# Designing an antibody Fv against small ribosomal subunit protein bS6

The target is small ribosomal subunit protein bS6 from Chloroflexota: MKNYELVFIVHPDLDENAFKDLVEKVKGWIVEAGGQVTKIDLWGKRRLAYLIRKQREGQYVLMHASMPSSACGVLERNLRFQEPVLRFLLTQQ

The starting Fv, numbered sequentially along each chain: VH: EVQLVESGGGLVQPGGSLRLSCAASGLTLSEYAMSWVRQAPGKGLEWVSVFIDAEKTNNADSVKGRFTISRDNSKNTLYLQMNSLRAEDTAVYYCARTELMGEMDVWGQGTTVTVSS VL: DIQMTQSPSSLSASVGDRVTITCRASQSIGKALNWYQQKPGKAPKLLIYAADDLLSGVPSRFSGSGSGTDFTLTISSLQPEDFAIYYCQEARVMDLRFTFGPGTKVDIK

A model of the two together, with the target as the first chain:
């Protein structure tokens, strides 16, 4: 078990219910991998410094998680397949 | 055209204070995160401070408790208040627009701070 | 406590050479690595973010690779204007911390 920081940017036009479902989905992947989400910080819709897939804004979600290092690849693959996710970074604390 | 212009550097004695300014044109500072990064003579880059909004800021451990980052939206200007200055704070200080994922894509030209007796 | 190292500390190469600079993090940072170029007397410029994404307007001879702890900046055909110091930088976004590597100086023969 190690501590990780996950940050991801969600398409600005994702409606509130779909956004909440996506956040819960990401939490679920961490739990299914034997981990625990220890902090969630919703920074809201923010201006991007430059365009990402033609978007000028994105919804930022920051998570701290405790999970086995073997879960990182699966989590990143799952995030990569989420169409509304514009960008993500996963780093060890 | 996007520009960041730092000012307020100078010579100061140890224990003194300075306030650096970073004036922005071509961008609205309240829309972006901003950082201060310094570079001591002949040395590498060192991140100093980040401002996201009034409730989300952080300083490097080396300056924590001595430096305060702030922003005046009406003047479109970022500040770095530097107190209790030490010789090791001698550097060129840059301000930079910071993407929330951490990359710094627009930089000013820097202002020089020298802390010496 | 995360440490960033770069190798080599300096190099000399001829115009047209392929140049490779490495950066190592003391623990996994995924793809949270950025590359900067700094010419003498100038502010740094961002070249690459997220380990391998080229910033718009940066020449295509620059490329990045790596994930986890080992990262590489490559200049496929060195040009005279590429004389500079190159820095890597990691980001721990949630902790609002950023650490630069010590730099690699590239001299043109």
């Amino acid at each position: 078990m190690k501590n990780y920081e996950l940050v991801f940017i969600v398409h600005p036009d994702l409606d509130e219910n779909a956004f909440k479902d996506l956040v819960e989905k990401v939490k679920g992947w961490i739990v299914e991998a034997g981990g625990q989400v220890t902090k969630i910080d919703l920074w809201g819709k923010r201006r991007l410094a430059y365009l990402i897939r033609k978007q000028r804004e994105g919804q930022y979600v920051l998570m701290h998680a405790s999970m086995p290092s073997s879960a990182c690849g699966v989590l990143e693959r799952n995030l990569r397949f989420q169409e509304p996710v514009l960008r993500f970074l996963l780093t060890q604390q | 055209e996007v520009q960041l212009v730092e000012s307020g550097g100078g010579l100061v004695q140890p224990g003194g204070s300075l306030r650096l300014s970073c004036a922005a044109s071509g961008l609205t500072l309240s829309e972006y995160a901003m950082s201060w990064v310094r570079q001591a003579p002949g040395k590498g880059l060192e991140w100093v401070s980040v401002f996201i909004d009034a409730e989300k800021t952080n300083n490097a451990d080396s300056v924590k408790g001595r430096f305060t980052i702030s922003r005046d939206n009406s003047k479109n200007t970022l500040y770095l208040q530097m107190n209790s200055l030490r010789a090791e704070d001698t550097a060129v200080y840059y301000c930079a627009r910071t993407e929330l994922m951490g990359e710094m894509d627009v930089w000013g030209q820097g202002t020089t701070v020298t802390v010496s007796s | 406590d995360i440490q960033m190292t770069q190798s080599p500390s300096s190099l000399s190469a001829s115009v047209g050479d392929r140049v490779t600079i490495t950066c190592r993090a003391s623990q996994s940072i995924g793809k949270a690595l950025n590359w900067y170029q700094q010419k003498p007397g100038k502010a740094p410029k961002l070249l690459i973010y997220a380990a391998d994404d080229l910033l718009s307007g940066v020449p295509s001879r620059f490329s990045g690779s790596g994930s986890g702890t080992d990262f590489t900046l490559t200049i496929s055909s060195l040009q005279p204007e590429d004389f500079a110091i190159y820095y890597c930088q990691e980001a721990r976004v949630m902790d609002l911390r950023f650490t630069f590597g010590p730099g690699t100086k590239v001299d043109i023969k």

Every structure and outcome here reflects a computed prediction of the interface, not a laboratory measurement.

## Heavy-chain T to K at position 57, light-chain D to S at position 95

Against the starting design, this pair is predicted to bind better. Light-chain D95, in CDR-L3, makes a backbone hydrogen bond to target E5 but puts two negative charges close together; neutral S95 only grazes E5. Heavy-chain position 57 has no steady contact either way. Relief of repulsion is plausible, though neither change is isolated. Both enter the baseline.

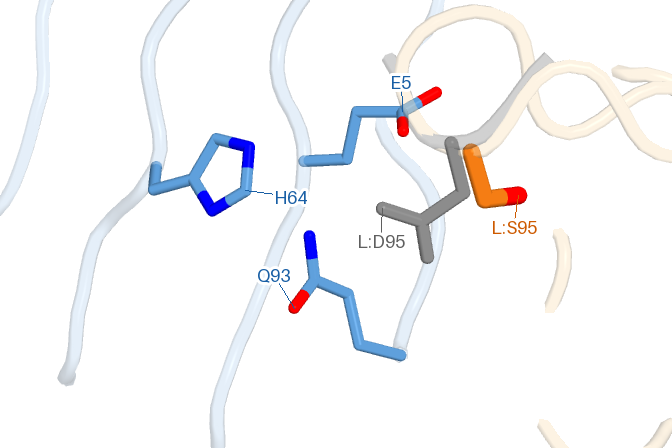
Light-chain D to S at position 95 near target E5, H64 and Q93, with the old side chain gray, the new one orange and target residues blue. These views use one predicted model apiece and draw its polar contacts as dashes; the text counts only contacts that most of the models share.

## Heavy-chain M to F at position 101

With this change, modelled binding worsens. Heavy-chain M101, in CDR-H3, lies against the target's strands at V7, F8, I9, R87, F88 and L89. The ring trades F8 for Y60, while heavy-chain E99 loses its salt bridge to target R87 and light-chain Q27 and S28 lose hydrogen bonds to target Q92. A rigid ring may shift the whole fit, so M101 stays.

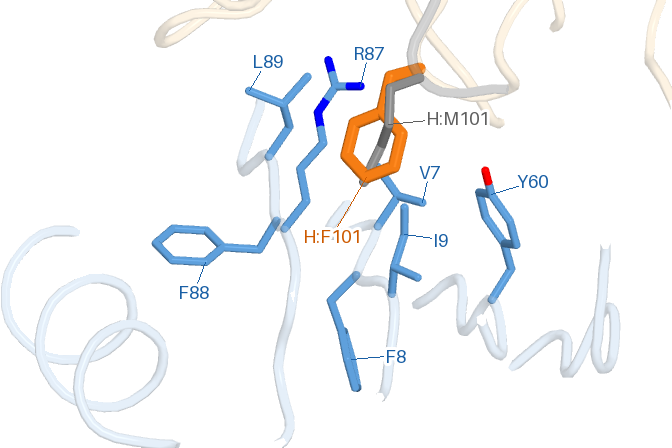
Heavy-chain M to F at position 101, with target V7, F8, I9, Y60 and R87 to L89.

## Heavy-chain K to L at position 56, light-chain K to L at position 31

Together these are a large predicted regression. Heavy-chain L56 keeps the lysine's contact with target W43 and removes a positive charge near target R46. Light-chain L31 brushes target R80, L89 and L90, where lysine brushes only L89. These contacts don't explain the drop, and both lysines remain.

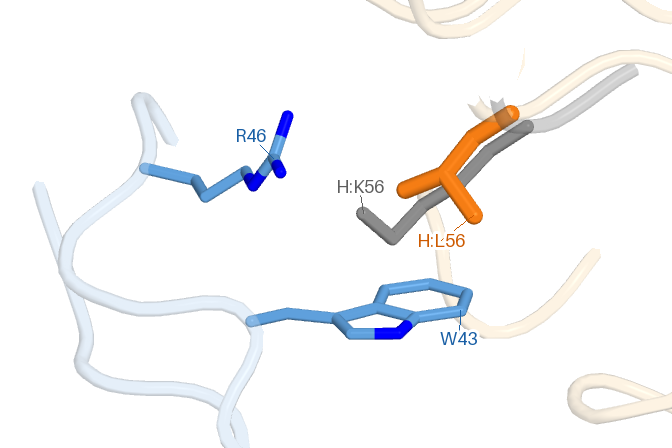
Heavy-chain K to L at position 56, with target W43 and R46.

## Heavy-chain L to P at position 100, light-chain L to G at position 96

The prediction for this pair is unfavorable. Heavy-chain L100 meets target W43, R46 and Y60, whereas proline misses R46. Light-chain G96 gives up a faint contact with W43. Among other rearrangements, heavy-chain E99 loses its salt bridge to target R87. Smaller side chains or altered loop shapes could be responsible, and neither change is kept.

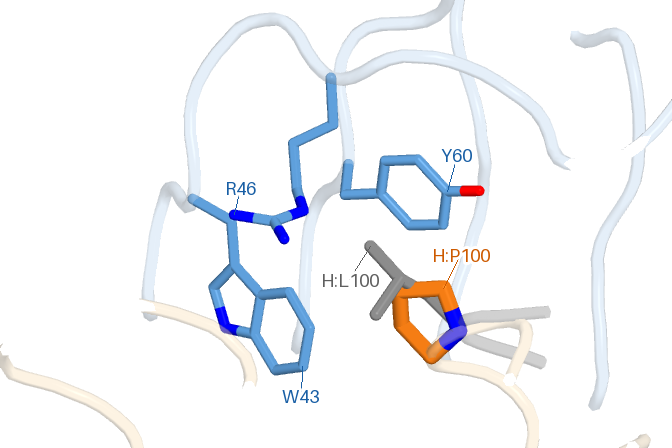
Heavy-chain L to P at position 100, with target W43, R46 and Y60.

## Heavy-chain R to T at position 97, light-chain A to F at position 32

This combination is predicted to bind far worse than the baseline. Heavy-chain R97 normally rests against target A49 and hydrogen-bonds to its backbone, while light-chain A32 sits against target L89. The variant has no reliable docked arrangement, so a lost anchor and crowding by the ring remain guesses. Both changes are dropped.

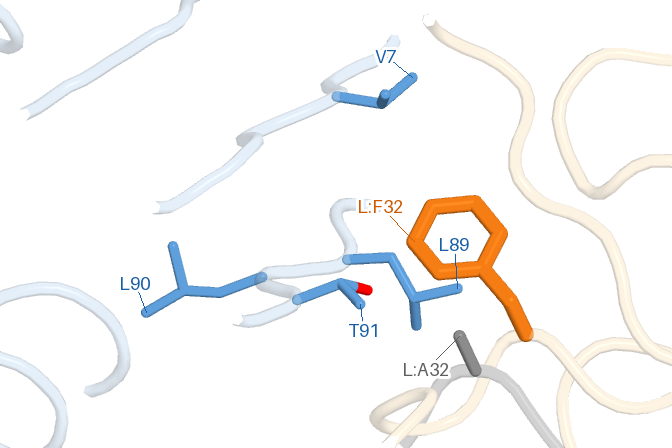
Light-chain A to F at position 32, with target V7, L89, L90 and T91.

## Light-chain S to R at position 95

Here computed binding holds about level. Arginine turns a glancing contact into a salt bridge with target E5 and also reaches target Q93. However, light-chain M94 loses its backbone hydrogen bond to E5, and light-chain Y49 leaves target R87. The gains and losses may cancel, and S95 stays.

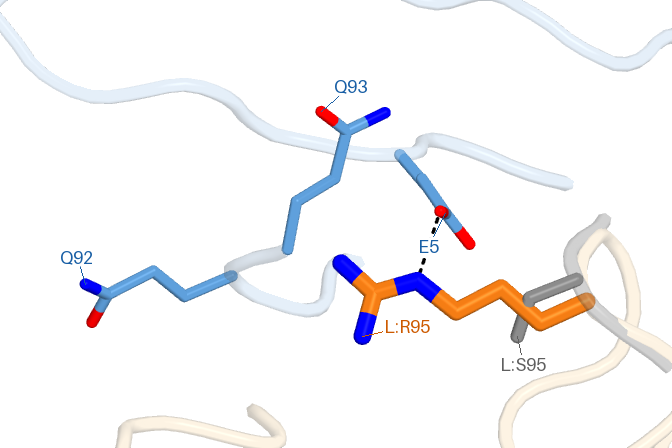
Light-chain S to R at position 95, with target E5, Q92 and Q93.

## Light-chain I to M at position 29

This change is a predicted improvement on the baseline. In CDR-L1, isoleucine only skims target L90 and T91. Methionine settles against T91, and light-chain S28 gains another hydrogen bond to target Q92. An unbranched, flexible side chain probably lets the loop sit better along this strand. M29 joins the baseline.

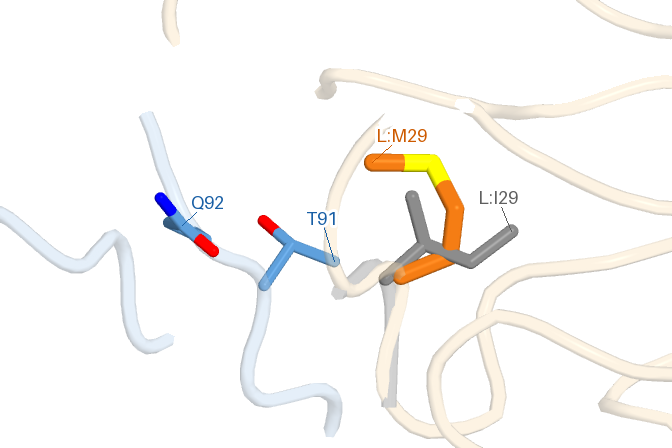
Light-chain I to M at position 29, with target T91 and Q92.

## Light-chain M to F at position 29

The computed verdict is strongly unfavorable. The ring makes only faint contact with target L90, T91 and Q92. Backbone pairing between light-chain S28 and Q92 disappears, as do hydrogen bonds from light-chain Q27 to target Q93 and from heavy-chain E99 to target A49. Shape seems to matter more than hydrophobicity, and M29 is retained.

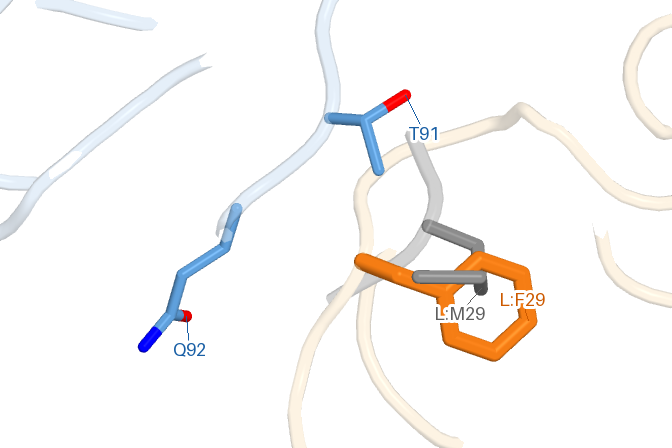
Light-chain M to F at position 29, with target T91 and Q92.

## Heavy-chain E to L at position 99

Leucine here is predicted to be far worse. In CDR-H3, glutamate lies against target A49 and Y50, hydrogen-bonds to the A49 backbone and Y60, and forms a salt bridge with R87. A hydrocarbon side chain cannot supply that polar network, which likely explains why no dependable pose emerges. E99 stays.

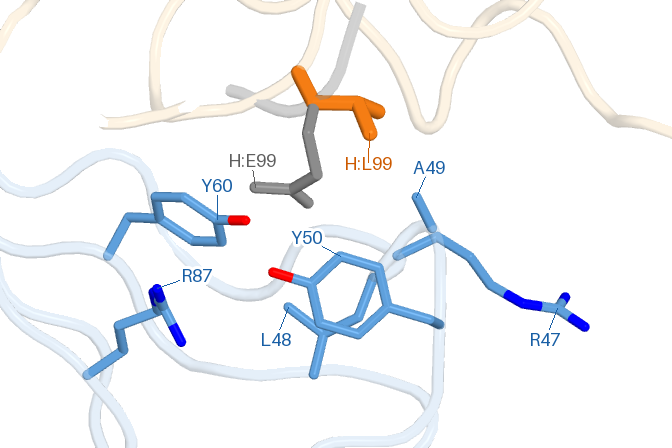
Heavy-chain E to L at position 99, with target R47 to Y50, Y60 and R87.

## Heavy-chain R to L at position 97

Modelled binding weakens in this round. Leucine loses the arginine's hydrogen bond to the target A49 backbone and hardly reaches that residue. Heavy-chain E31 also loses packing against target R47, and light-chain L55 against target Y50. A long hydrogen-bond donor seems to steady this target loop, consistent with the earlier pair containing T97. The baseline keeps R97.

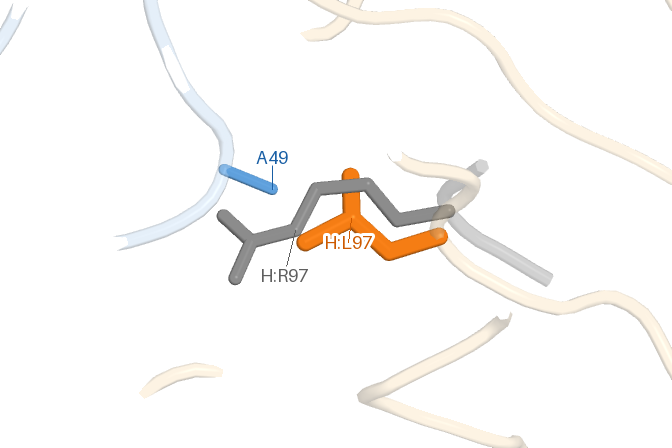
Heavy-chain R to L at position 97, with target A49.

## Heavy-chain L to Y at position 100

Tyrosine gives a predicted gain over the baseline. It meets the same target residues, W43, R46 and Y60, but its ring may suit these aromatic and cationic neighbors better. Heavy-chain M101 trades target F8 for Y60, and light-chain S95 gains a hydrogen bond to target E5, although heavy-chain E99 loses one to target A49. Y100 is carried forward.

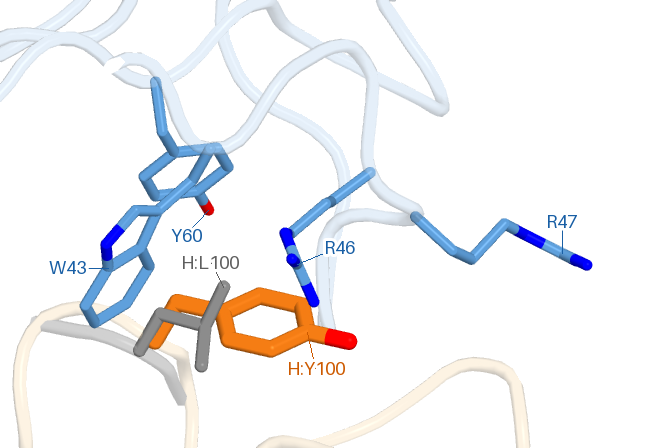
Heavy-chain L to Y at position 100, with target W43, R46, R47 and Y60.

## Light-chain Q to M at position 27

The prediction for this change is neutral. Glutamine hydrogen-bonds to the backbone of target Q92 and Q93 and leans on Q92; methionine simply lies against both. Packing apparently substitutes for hydrogen bonding at the target's C-terminal end. Q27 remains.

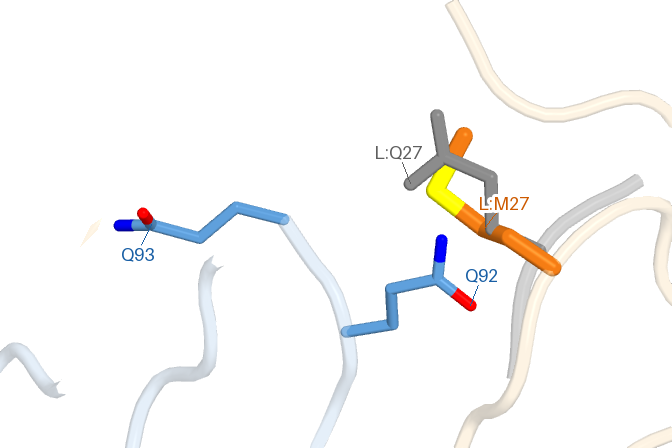
Light-chain Q to M at position 27, with target Q92 and Q93.

## Heavy-chain Y to F at position 100

Removing the hydroxyl is predicted to be worse than keeping it. Phenylalanine still meets target W43, R46 and Y60, and heavy-chain E99 even regains its hydrogen bond to target A49. Those contacts don't explain the loss, but the comparison suggests that the ring alone is not enough. Y100 stays.

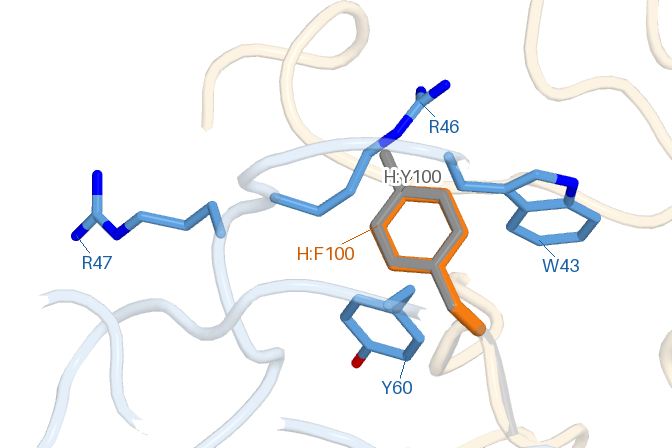
Heavy-chain Y to F at position 100, with target W43, R46, R47 and Y60.

## Light-chain M to I at position 94

Expected binding stays about the same. Isoleucine keeps the backbone hydrogen bond to target E5 and the packing against E5, L62 and H64, exchanging K39 and M63 for V7. Heavy-chain Y100 also gains a hydrogen bond to target R46. This patch seems to accept either hydrophobic shape, and the baseline keeps M94.

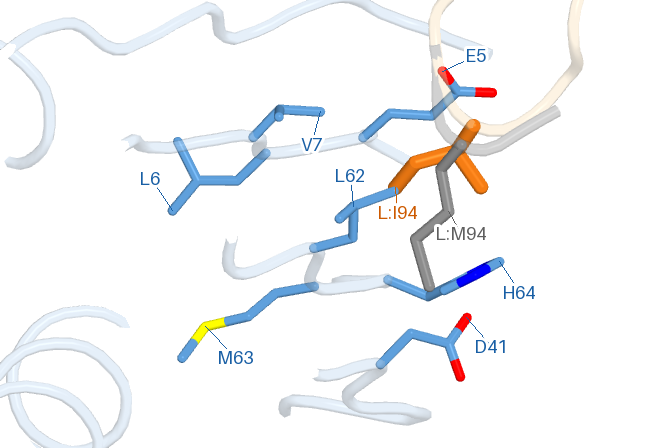
Light-chain M to I at position 94, with target E5, L6, V7, D41 and L62 to H64.

## Heavy-chain M to F at position 101, beside Y100

On the current baseline, this change is a large predicted regression. The ring keeps all the methionine's partners and adds target F8, yet light-chain Q27 loses its packing against target Q92 and its hydrogen bond to Q93. As before, phenylalanine seems to disturb the fit some distance away. M101 is retained.

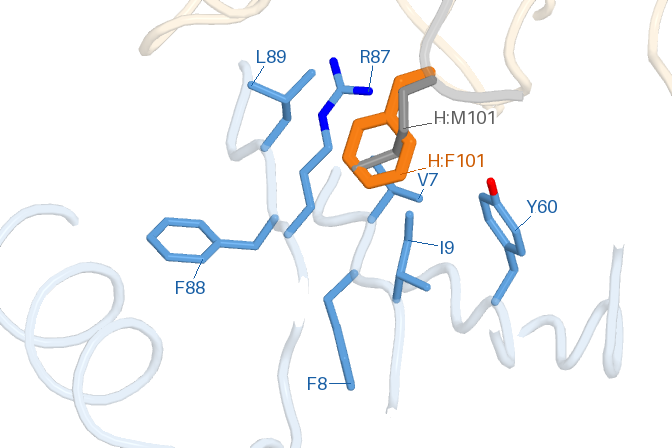
Heavy-chain M to F at position 101, with target V7, F8, I9, Y60 and R87 to L89.

## Heavy-chain E to M at position 31

The computed effect is unfavorable. In CDR-H1, glutamate both lies against target R47 and forms a salt bridge with it. Methionine preserves only the packing, so the charge pairing probably matters. E31 stays.

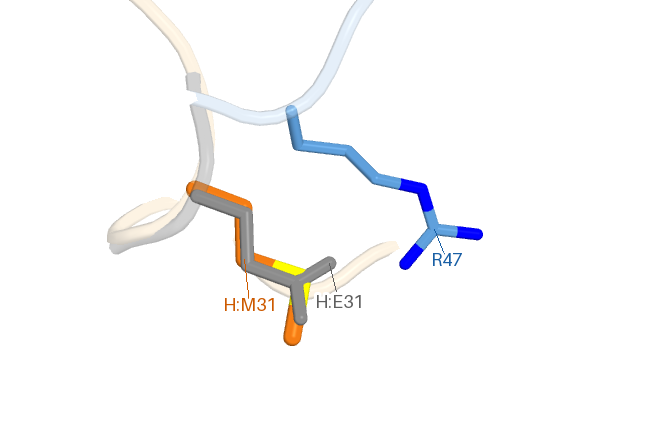
Heavy-chain E to M at position 31, with target R47.

## Light-chain S to W at position 28

Tryptophan is predicted to bind better than the baseline serine. It keeps the backbone pairing with target Q92 and spreads across target Y4, C72, L90, T91 and Q92. That added surface probably outweighs the losses, which include a second hydrogen bond to Q92 and backbone pairing between light-chain G30 and L90. W28 enters the baseline.

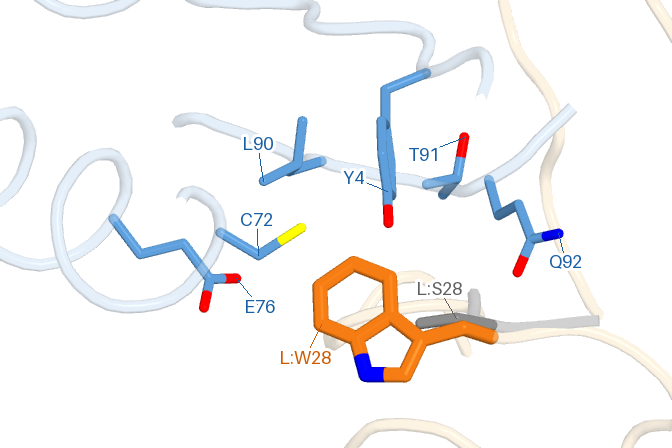
Light-chain S to W at position 28, with target Y4, C72, E76 and L90 to Q92.

## Heavy-chain Y to F at position 32

Modelled binding holds with this change. Both rings rest against target R47 and A49, so this hydroxyl appears dispensable. Light-chain W28 reaches target E76 and light-chain G30 pairs again with target L90, without a net benefit. Y32 remains.

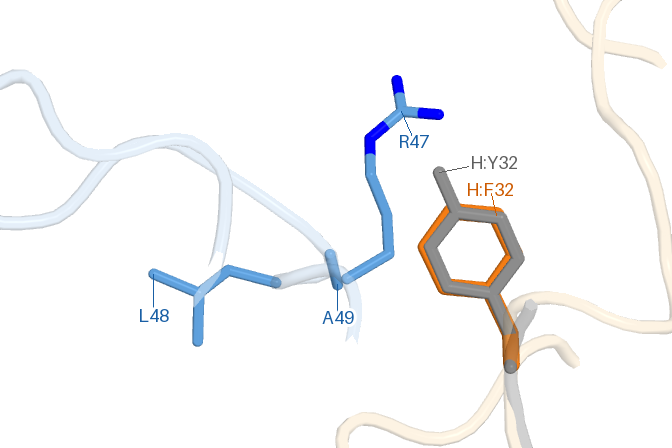
Heavy-chain Y to F at position 32, with target R47, L48 and A49.

## The resulting design and what bS6 wants

The best design carries heavy-chain K57 and Y100 with light-chain W28, M29 and S95. It is predicted to bind far better than the start, with a confidently modelled interface.

Its sequence is: VH: EVQLVESGGGLVQPGGSLRLSCAASGLTLSEYAMSWVRQAPGKGLEWVSVFIDAEKKNNADSVKGRFTISRDNSKNTLYLQMNSLRAEDTAVYYCARTEYMGEMDVWGQGTTVTVSS VL: DIQMTQSPSSLSASVGDRVTITCRASQWMGKALNWYQQKPGKAPKLLIYAADDLLSGVPSRFSGSGSGTDFTLTISSLQPEDFAIYYCQEARVMSLRFTFGPGTKVDIK

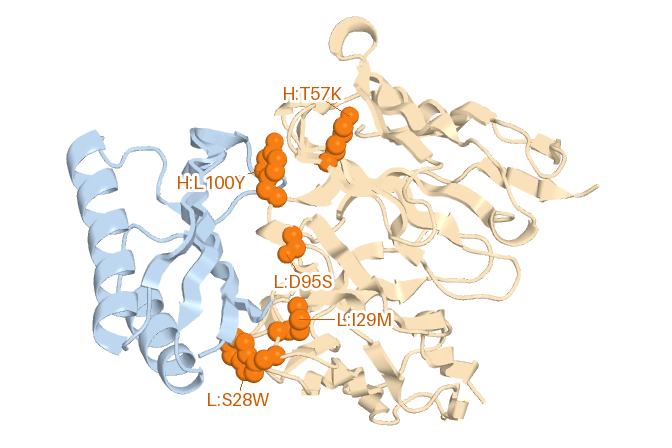
The whole final complex, with the target pale blue, the binder pale orange and side chains that differ from the start as orange spheres.

Around target R47 to Y50 and R87, the predictions favor charged heavy-chain partners: E31 for R47, R97 for the A49 backbone, and E99 for Y60 and R87. Hydrophobic replacements lose ground at all three. Heavy-chain D53 and E103 add salt bridges to target R46 and R87, though neither is varied.

On the target's strands, the predictions favor flexible methionine at heavy-chain 101 and light-chain 29, and phenylalanine is best avoided at both. Large rings suit two other places: heavy-chain Y100 among target W43, R46 and Y60, with a hydrogen bond to R46 in the final model, and light-chain W28 across target Y4, C72 and L90 to Q92.

Near target E5, serine and arginine score alike at light-chain 95, and an acid is probably best avoided, though that evidence comes from a paired change. The predictions leave room for methionine at light-chain 27, isoleucine at light-chain 94 and phenylalanine at heavy-chain 32. Throughout, they favor changes that fit locally while preserving the polar anchors across the interface.